Interviewer: The target is a UPF0033 domain-containing protein from Geoglobus.

Target sequence: MRVIDLRGQKCMNHILKLEKEFRDAGEVFAAITDDESAIYDIPVWASSKGIEILEIRREGGLLKFLMRK

Starting nanobody, numbered sequentially: QVQLQESGGGLVQAGGSLRLSCAASGRTSGIIVTGWFRKAPGKEREFVAAITVRRGSTYYADSVKGRFAFSRDNAKNTVYLQMNSLKPEDTAVYYCVAKALIRLDDTIFRLYNYWGQGTQVTVSS

Predicted structure:
Amino acid sequence: MRVIDLRGQKCMNHILKLEKEFRDAGEVFAAITDDESAIYDIPVWASSKGIEILEIRREGGLLKFLMRK
Amino acid sequence: QVQLQESGGGLVQAGGSLRLSCAASGRTSGIIVTGWFRKAPGKEREFVAAITVRRGSTYYADSVKGRFAFSRDNAKNTVYLQMNSLKPEDTAVYYCVAKALIRLDDTIFRLYNYWGQGTQVTVSS
Repeated sequence: MRVIDLRGQKCMNHILKLEKEFRDAGEVFAAITDDESAIYDIPVWASSKGIEILEIRREGGLLKFLMRK
Repeated sequence: QVQLQESGGGLVQAGGSLRLSCAASGRTSGIIVTGWFRKAPGKEREFVAAITVRRGSTYYADSVKGRFAFSRDNAKNTVYLQMNSLKPEDTAVYYCVAKALIRLDDTIFRLYNYWGQGTQVTVSS
């Protein structure tokens, strides 16, 4: 399973990186980020792509999104 | 639970306008995103627009940008979609969707989608 690392990206930059890299990911993939605003932005992005968010984990300062195309 | 009630659909000539409403009730405090999808016969369900609860950031599908606009009334837990310059291609059942974040434990959240019943929009040429 591919894990897309968005750490160090802020706001729309994490969406831009996600947009660039998700197409090469498999049917199930994950993204990790240290930006709390992602809890709002990634779900909207996923909806626009028809991507399902299966689970969200918060551990320390990180959010991990498990997704299916 | 969250209940969503759409209204404002109908029949309109090409070039006309409609305003859709989506009123949310129930346990609305967990909602992080409200949006609209549409389903036309013979097509897959399509994302139309969304608005984030916290910042009010709006997102639109390319096919509707510049023609559709969100607004909201937080006191009524209601969002609106103003649809202008309507085209026959916009004909569909429009569904309101709310995404709610539900904590399962200290570290795990689940994102739940709540769907309205749908409102028909028909654009005649």

All structures and effects on binding here are computed predictions, not measurements.

The first design makes I32T, T107Q and L111F. In the starting template, I32 touches target Y40, T107 pairs backbones with target R58 and touches E59, and L111 rests against target P43 and I53. Can it out-bind the template?

Designer: No, it is predicted to fall short. Its placement on the target is uncertain, so contacts cannot explain the loss.

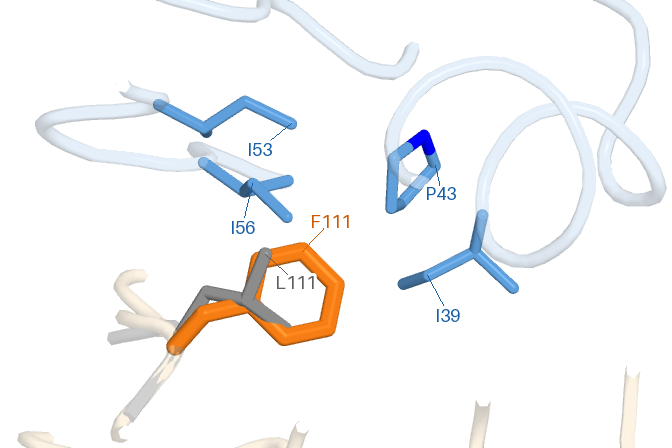
L111F near target I39, P43, I53 and I56, with the old side chain gray, the new one orange and target residues blue. In every panel, a dashed line is a polar contact in that particular model; the text counts only contacts that most of the models share.

Interviewer: Assume I32Q, T52N, F109Y and L111Y are introduced. T52, like I32, touches target Y40, while F109 pairs backbones with target I56 and leans on R58. Is binding predicted to drop?

Designer: Yes, and no reliable pose emerges. Every substitution adds polarity, which may weaken nonpolar contacts, but none can be singled out.

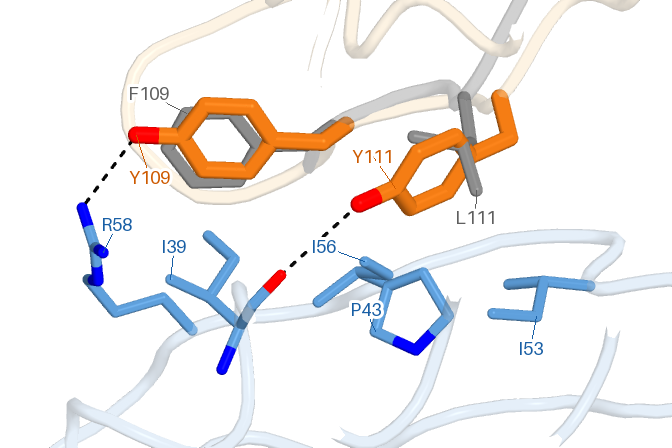
F109Y and L111Y near target P43, I53, I56 and R58.

Interviewer: Are T107E and L111W, at the CDR3 positions facing target R58 and P43, harmful or helpful?

Designer: Harmful, by prediction, with no dependable placement. Tryptophan may be too bulky for leucine's spot, and glutamate may be repelled by target E59.

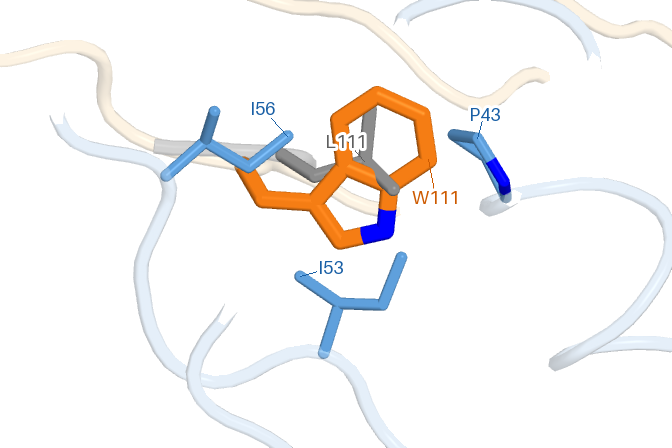
L111W near target P43, I53 and I56.

Interviewer: Take A50V, Y59R, K99Q and R110I. A50 and Y59 touch target V44, Y59 and K99 hydrogen-bond to target D41 and S47 respectively, and R110 grazes target L54. Can this beat the template?

Designer: No, predicted binding is weaker and the pose unresolved. Disturbing both neighbours of target V44 may be costly, though that is only an inference.

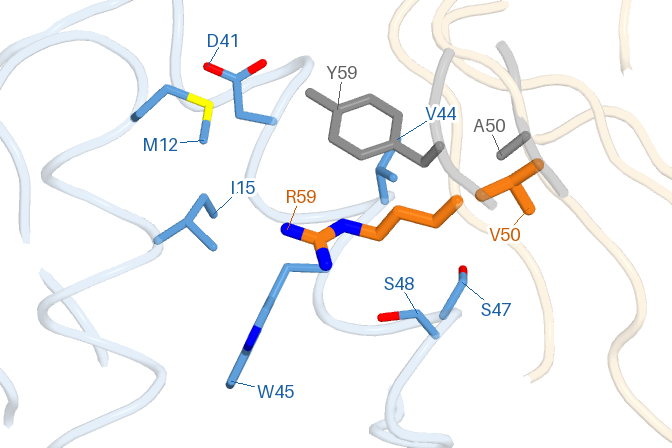
Y59R and A50V near target D41, V44, W45 and S48.

Interviewer: Assume K99H, T107G and I108V. K99 bonds to target S47, T107 to the backbone of target R58, and I108 lies against target E55 and R57. Does predicted binding drop?

Designer: No, it rises, and this becomes the template. H99 keeps the bond and also presses against target S47, V108 keeps its partners, and I32 gains target P43. G107 retains the backbone bond but no longer touches target E59. Smaller side chains may let CDR3 settle more easily along the target's strand.

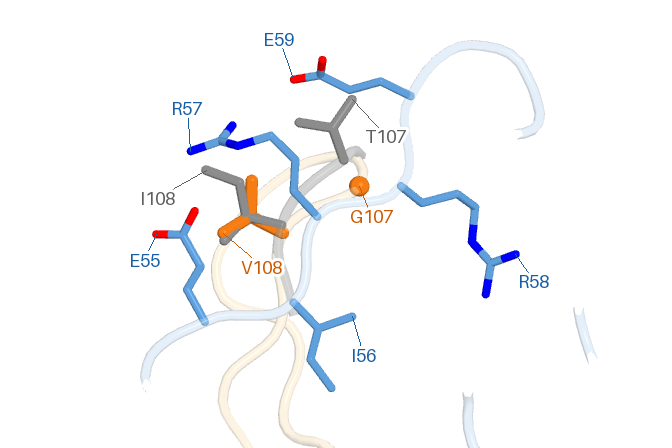
T107G and I108V beside target E55 through E59.

Interviewer: H99K restores the lysine facing target S47, and A100D replaces a residue with no lasting target contact. Harmful or helpful?

Designer: Helpful in the prediction, so both carry forward. K99 bonds to target S47, L111 gains target I56, and D100 stays off the target. An effect on loop shape is possible, but the contacts don't settle it.

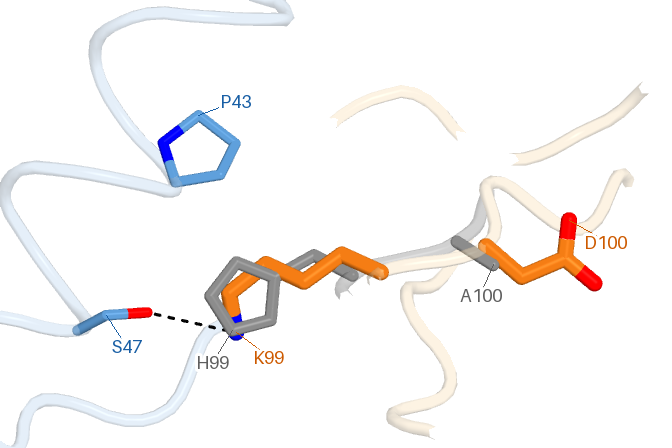
H99K and A100D with target P43 and S47.

Interviewer: D105R, D106P and N113D change CDR3 residues that have no steady hold on the target. Can this variant outdo the template?

Designer: No, it is predicted to fall far short. The new residues make no steady contacts either, but the pose shifts. A50, K99 and L101 lose target V44, S47 and I39. Y59 gains target W45 and L104 takes over I39, while binder K65 approaches the like-charged target K49. Proline or the charge reversal may reshape the loop.

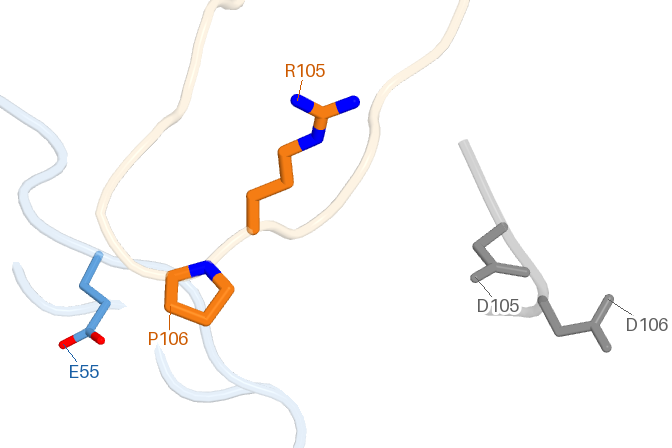
D105R and D106P near target E55, with the old binder laid onto the new pose.

Interviewer: Assume Y59I and L111R. Y59 contacts target D41 and V44, and L111 sits among target P43, I53 and I56. Is binding expected to drop?

Designer: Yes, sharply, with no trustworthy pose. Isoleucine cannot make tyrosine's hydrogen bond, and arginine would bring charge into a hydrophobic patch. Either could be responsible.

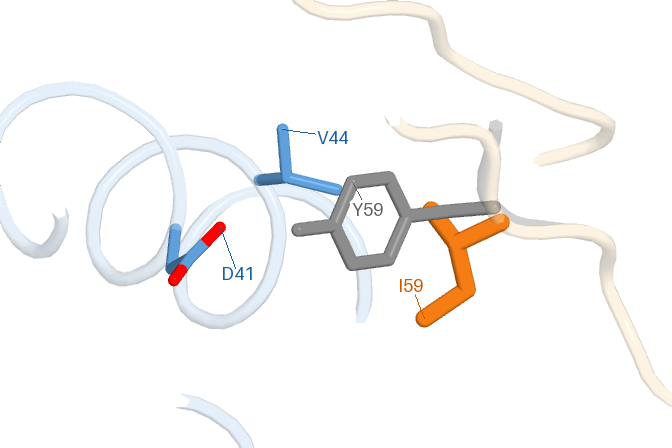
Y59I near target D41 and V44, with the variant laid onto the earlier design's pose.

Interviewer: I32V shortens a side chain touching target Y40, and G107A adds a methyl where the backbone meets target R58. Harmful or helpful?

Designer: Very harmful, as modelled. Both contacts survive, so they don't explain it. Perhaps glycine's backbone freedom matters, or valine covers the ring less well.

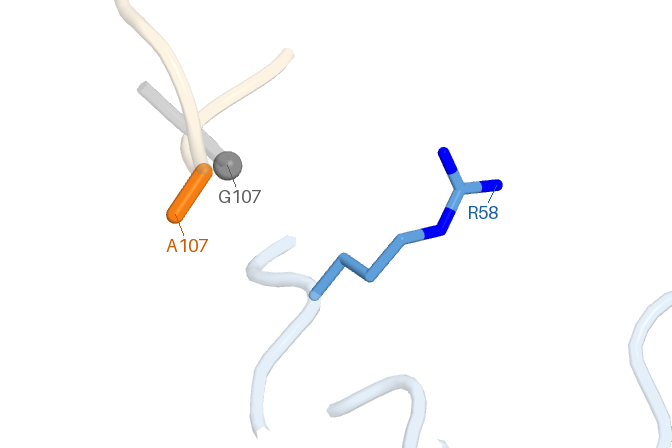
G107A beside target R58.

Interviewer: Consider I32L, K99Y, V108M and F109L, whose template residues meet target Y40, S47, E55 with R57, and I56, respectively. Can this design bind more tightly?

Designer: No, it is predicted to be much weaker, and its position is uncertain. Keeping side chains hydrophobic is apparently not enough, though the cause stays unclear.

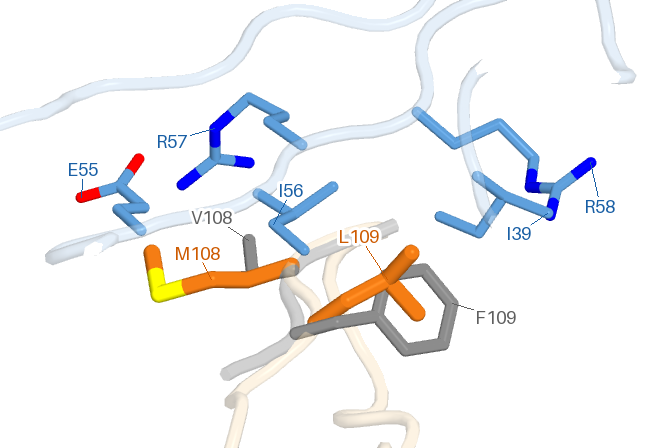
F109L and V108M near target I39 and E55 through R58.

Interviewer: Assume G30S, F109Y, R110V and Y112K. G30 and Y112 have no steady target contact, F109 pairs backbones with target I56, and R110 brushes target L54. Does predicted binding fall?

Designer: No, it rises, giving a new template. The contacts are essentially unchanged and don't explain the gain. Valine favors an extended backbone and might steady the strand pairing. F109Y also appeared in a losing design, so its companions evidently matter.

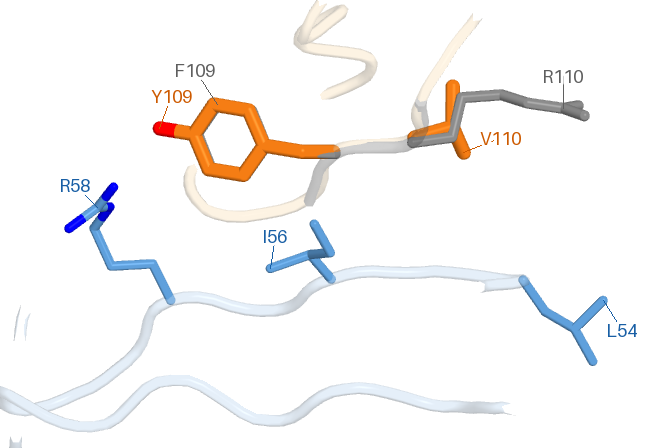
F109Y and R110V near target L54, I56 and R58.

Interviewer: What about R54E, L101S and G107N? R54 lies on target Y40, L101 on target I39, and G107 bonds to target R58. Harmful or helpful?

Designer: Strongly harmful, by prediction. E54 and N107 keep those contacts, but S101 lets go of target I39. Losing that hydrophobic contact is a plausible cause, as is losing glycine.

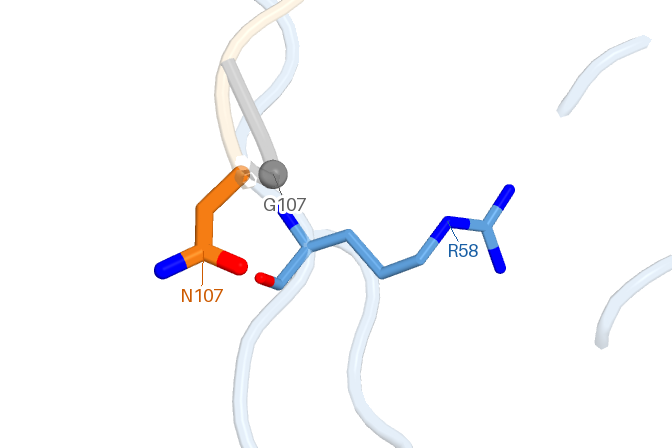
G107N beside target R58.

Interviewer: I32L and T52R both change residues touching target Y40. Can they out-bind the template?

Designer: No, predicted binding falls a long way. Both still touch target Y40, and R52 even forms a salt bridge with target D41. However, A50 loses target V44, Y59 its bond to target D41, and L111 target I56. Arginine's bulk may disturb the fit against the helix.

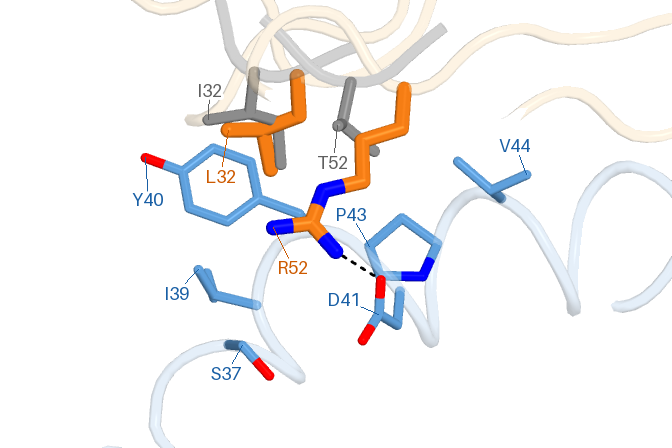
T52R and I32L near target Y40, D41, P43 and V44.

Interviewer: Assume V33I, K99S and V108A, where the template touches target V44, S47 and E55, respectively. Is a drop predicted?

Designer: Yes, a large one. I33 adds target P43, A108 keeps target E55, and R54, D106 and Y109 make new contacts with target Y40, R57 and I56. But S99 and F47 lose target S47, and G107 loses its backbone bond to target R58. The gains may not compensate for loosened strand pairing.

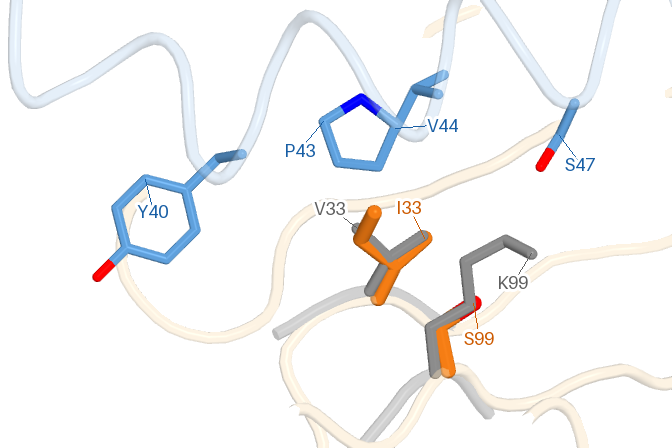
V33I and K99S near target Y40, P43, V44 and S47.

Interviewer: V33P replaces the valine on target V44, and L111F the leucine on target P43, I53 and I56. Harmful or helpful?

Designer: Predicted to be very harmful, with no convincing pose. Proline may distort CDR1. Every replacement of L111 so far is larger and belongs to a losing design, which suggests limited room, although none comes alone.

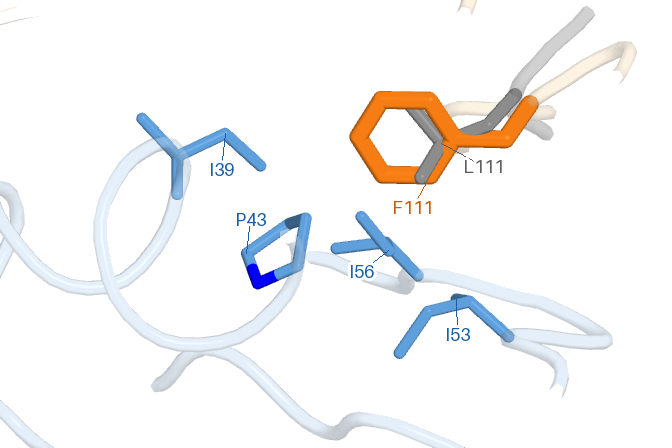
L111F near target I39, P43, I53 and I56.

Interviewer: T34A changes a residue with no steady target contact, and T52S trims one touching target Y40. Can this surpass the template?

Designer: Yes, in the prediction it can, and it becomes the template. S52 hydrogen-bonds to the backbone of target Y40 and touches V44. V33, R55 and Y59 gain target P43, Y40 and W45. A50 loses target V44, and Y59 and K99 lose their bonds to target D41 and S47. A smaller residue at 52 may seat the helix better, though T34A could contribute.

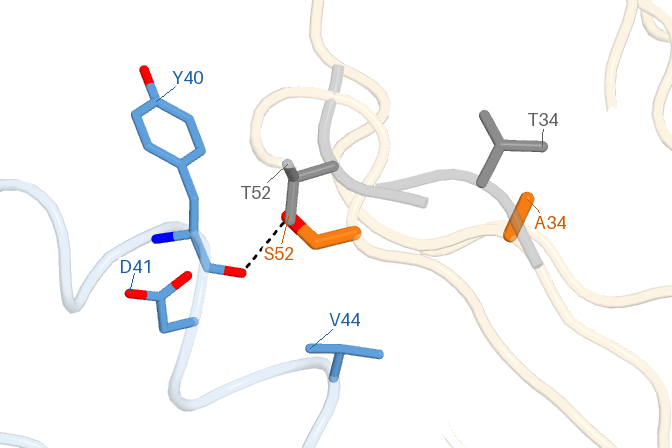
T52S and T34A near target Y40, D41 and V44.

Interviewer: Assume S57T and N113D. S57 lightly touches target D41 and V44, while N113 has no steady contact. Is binding predicted to drop?

Designer: No, it stays about level, so the template stands. T57 only skims target V44, D113 stays clear, and V108 loses target R57. This suggests N113D was not the main problem alongside D105R and D106P.

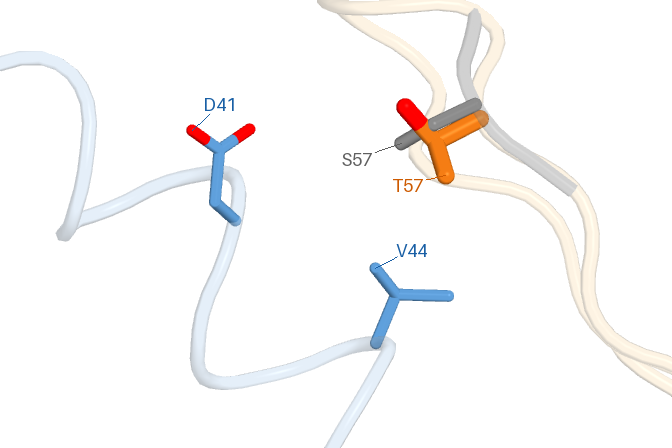
S57T near target D41 and V44.

Interviewer: Which design is best overall?

Designer: The one combining G30S, T34A, T52S, A100D, T107G, I108V, F109Y, R110V and Y112K. It has a confidently modelled interface and far better predicted binding than the start.

Its sequence: QVQLQESGGGLVQAGGSLRLSCAASGRTSSIIVAGWFRKAPGKEREFVAAISVRRGSTYYADSVKGRFAFSRDNAKNTVYLQMNSLKPEDTAVYYCVAKDLIRLDDGVYVLKNYWGQGTQVTVSS

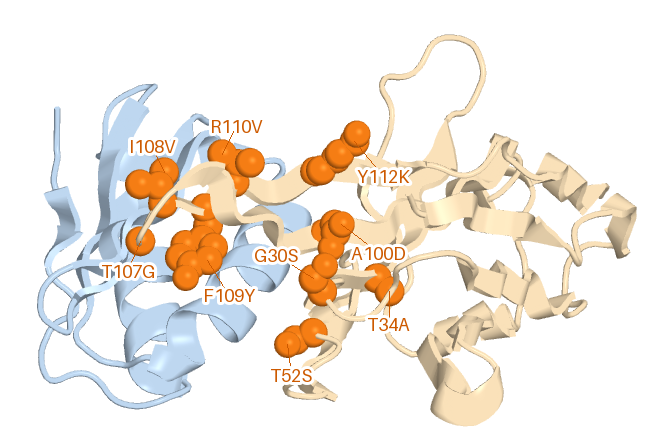
The final complex, with the target pale blue, the binder pale orange and changed side chains as orange spheres.

Interviewer: What does this target want from a binder?

Designer: The predictions favor gripping a helix and a strand together. On the helix, hydrophobic I32, V33 and L101 cover target Y40, P43, V44 and I39, while aromatic F47 and Y59 cover target V44, W45, S47 and S48. A small, polar S52 reaches the backbone of target Y40. R54 and R55 lie against that tyrosine, and R55 forms a salt bridge with target D41.

Along the strand, they favor backbone pairing from G107 and Y109 to target R58 and I56, with tyrosine also contacting R58 and a compact V108 against target E55 and R57. Leucine at 111 fits between target P43 and I53.

They disfavor designs with bulk or charge at 111, arginine at 52, replacements of I32 or G107, serine at 101, or proline at 33 or 106. Since substitutions always come in groups, each of these preferences is an inference.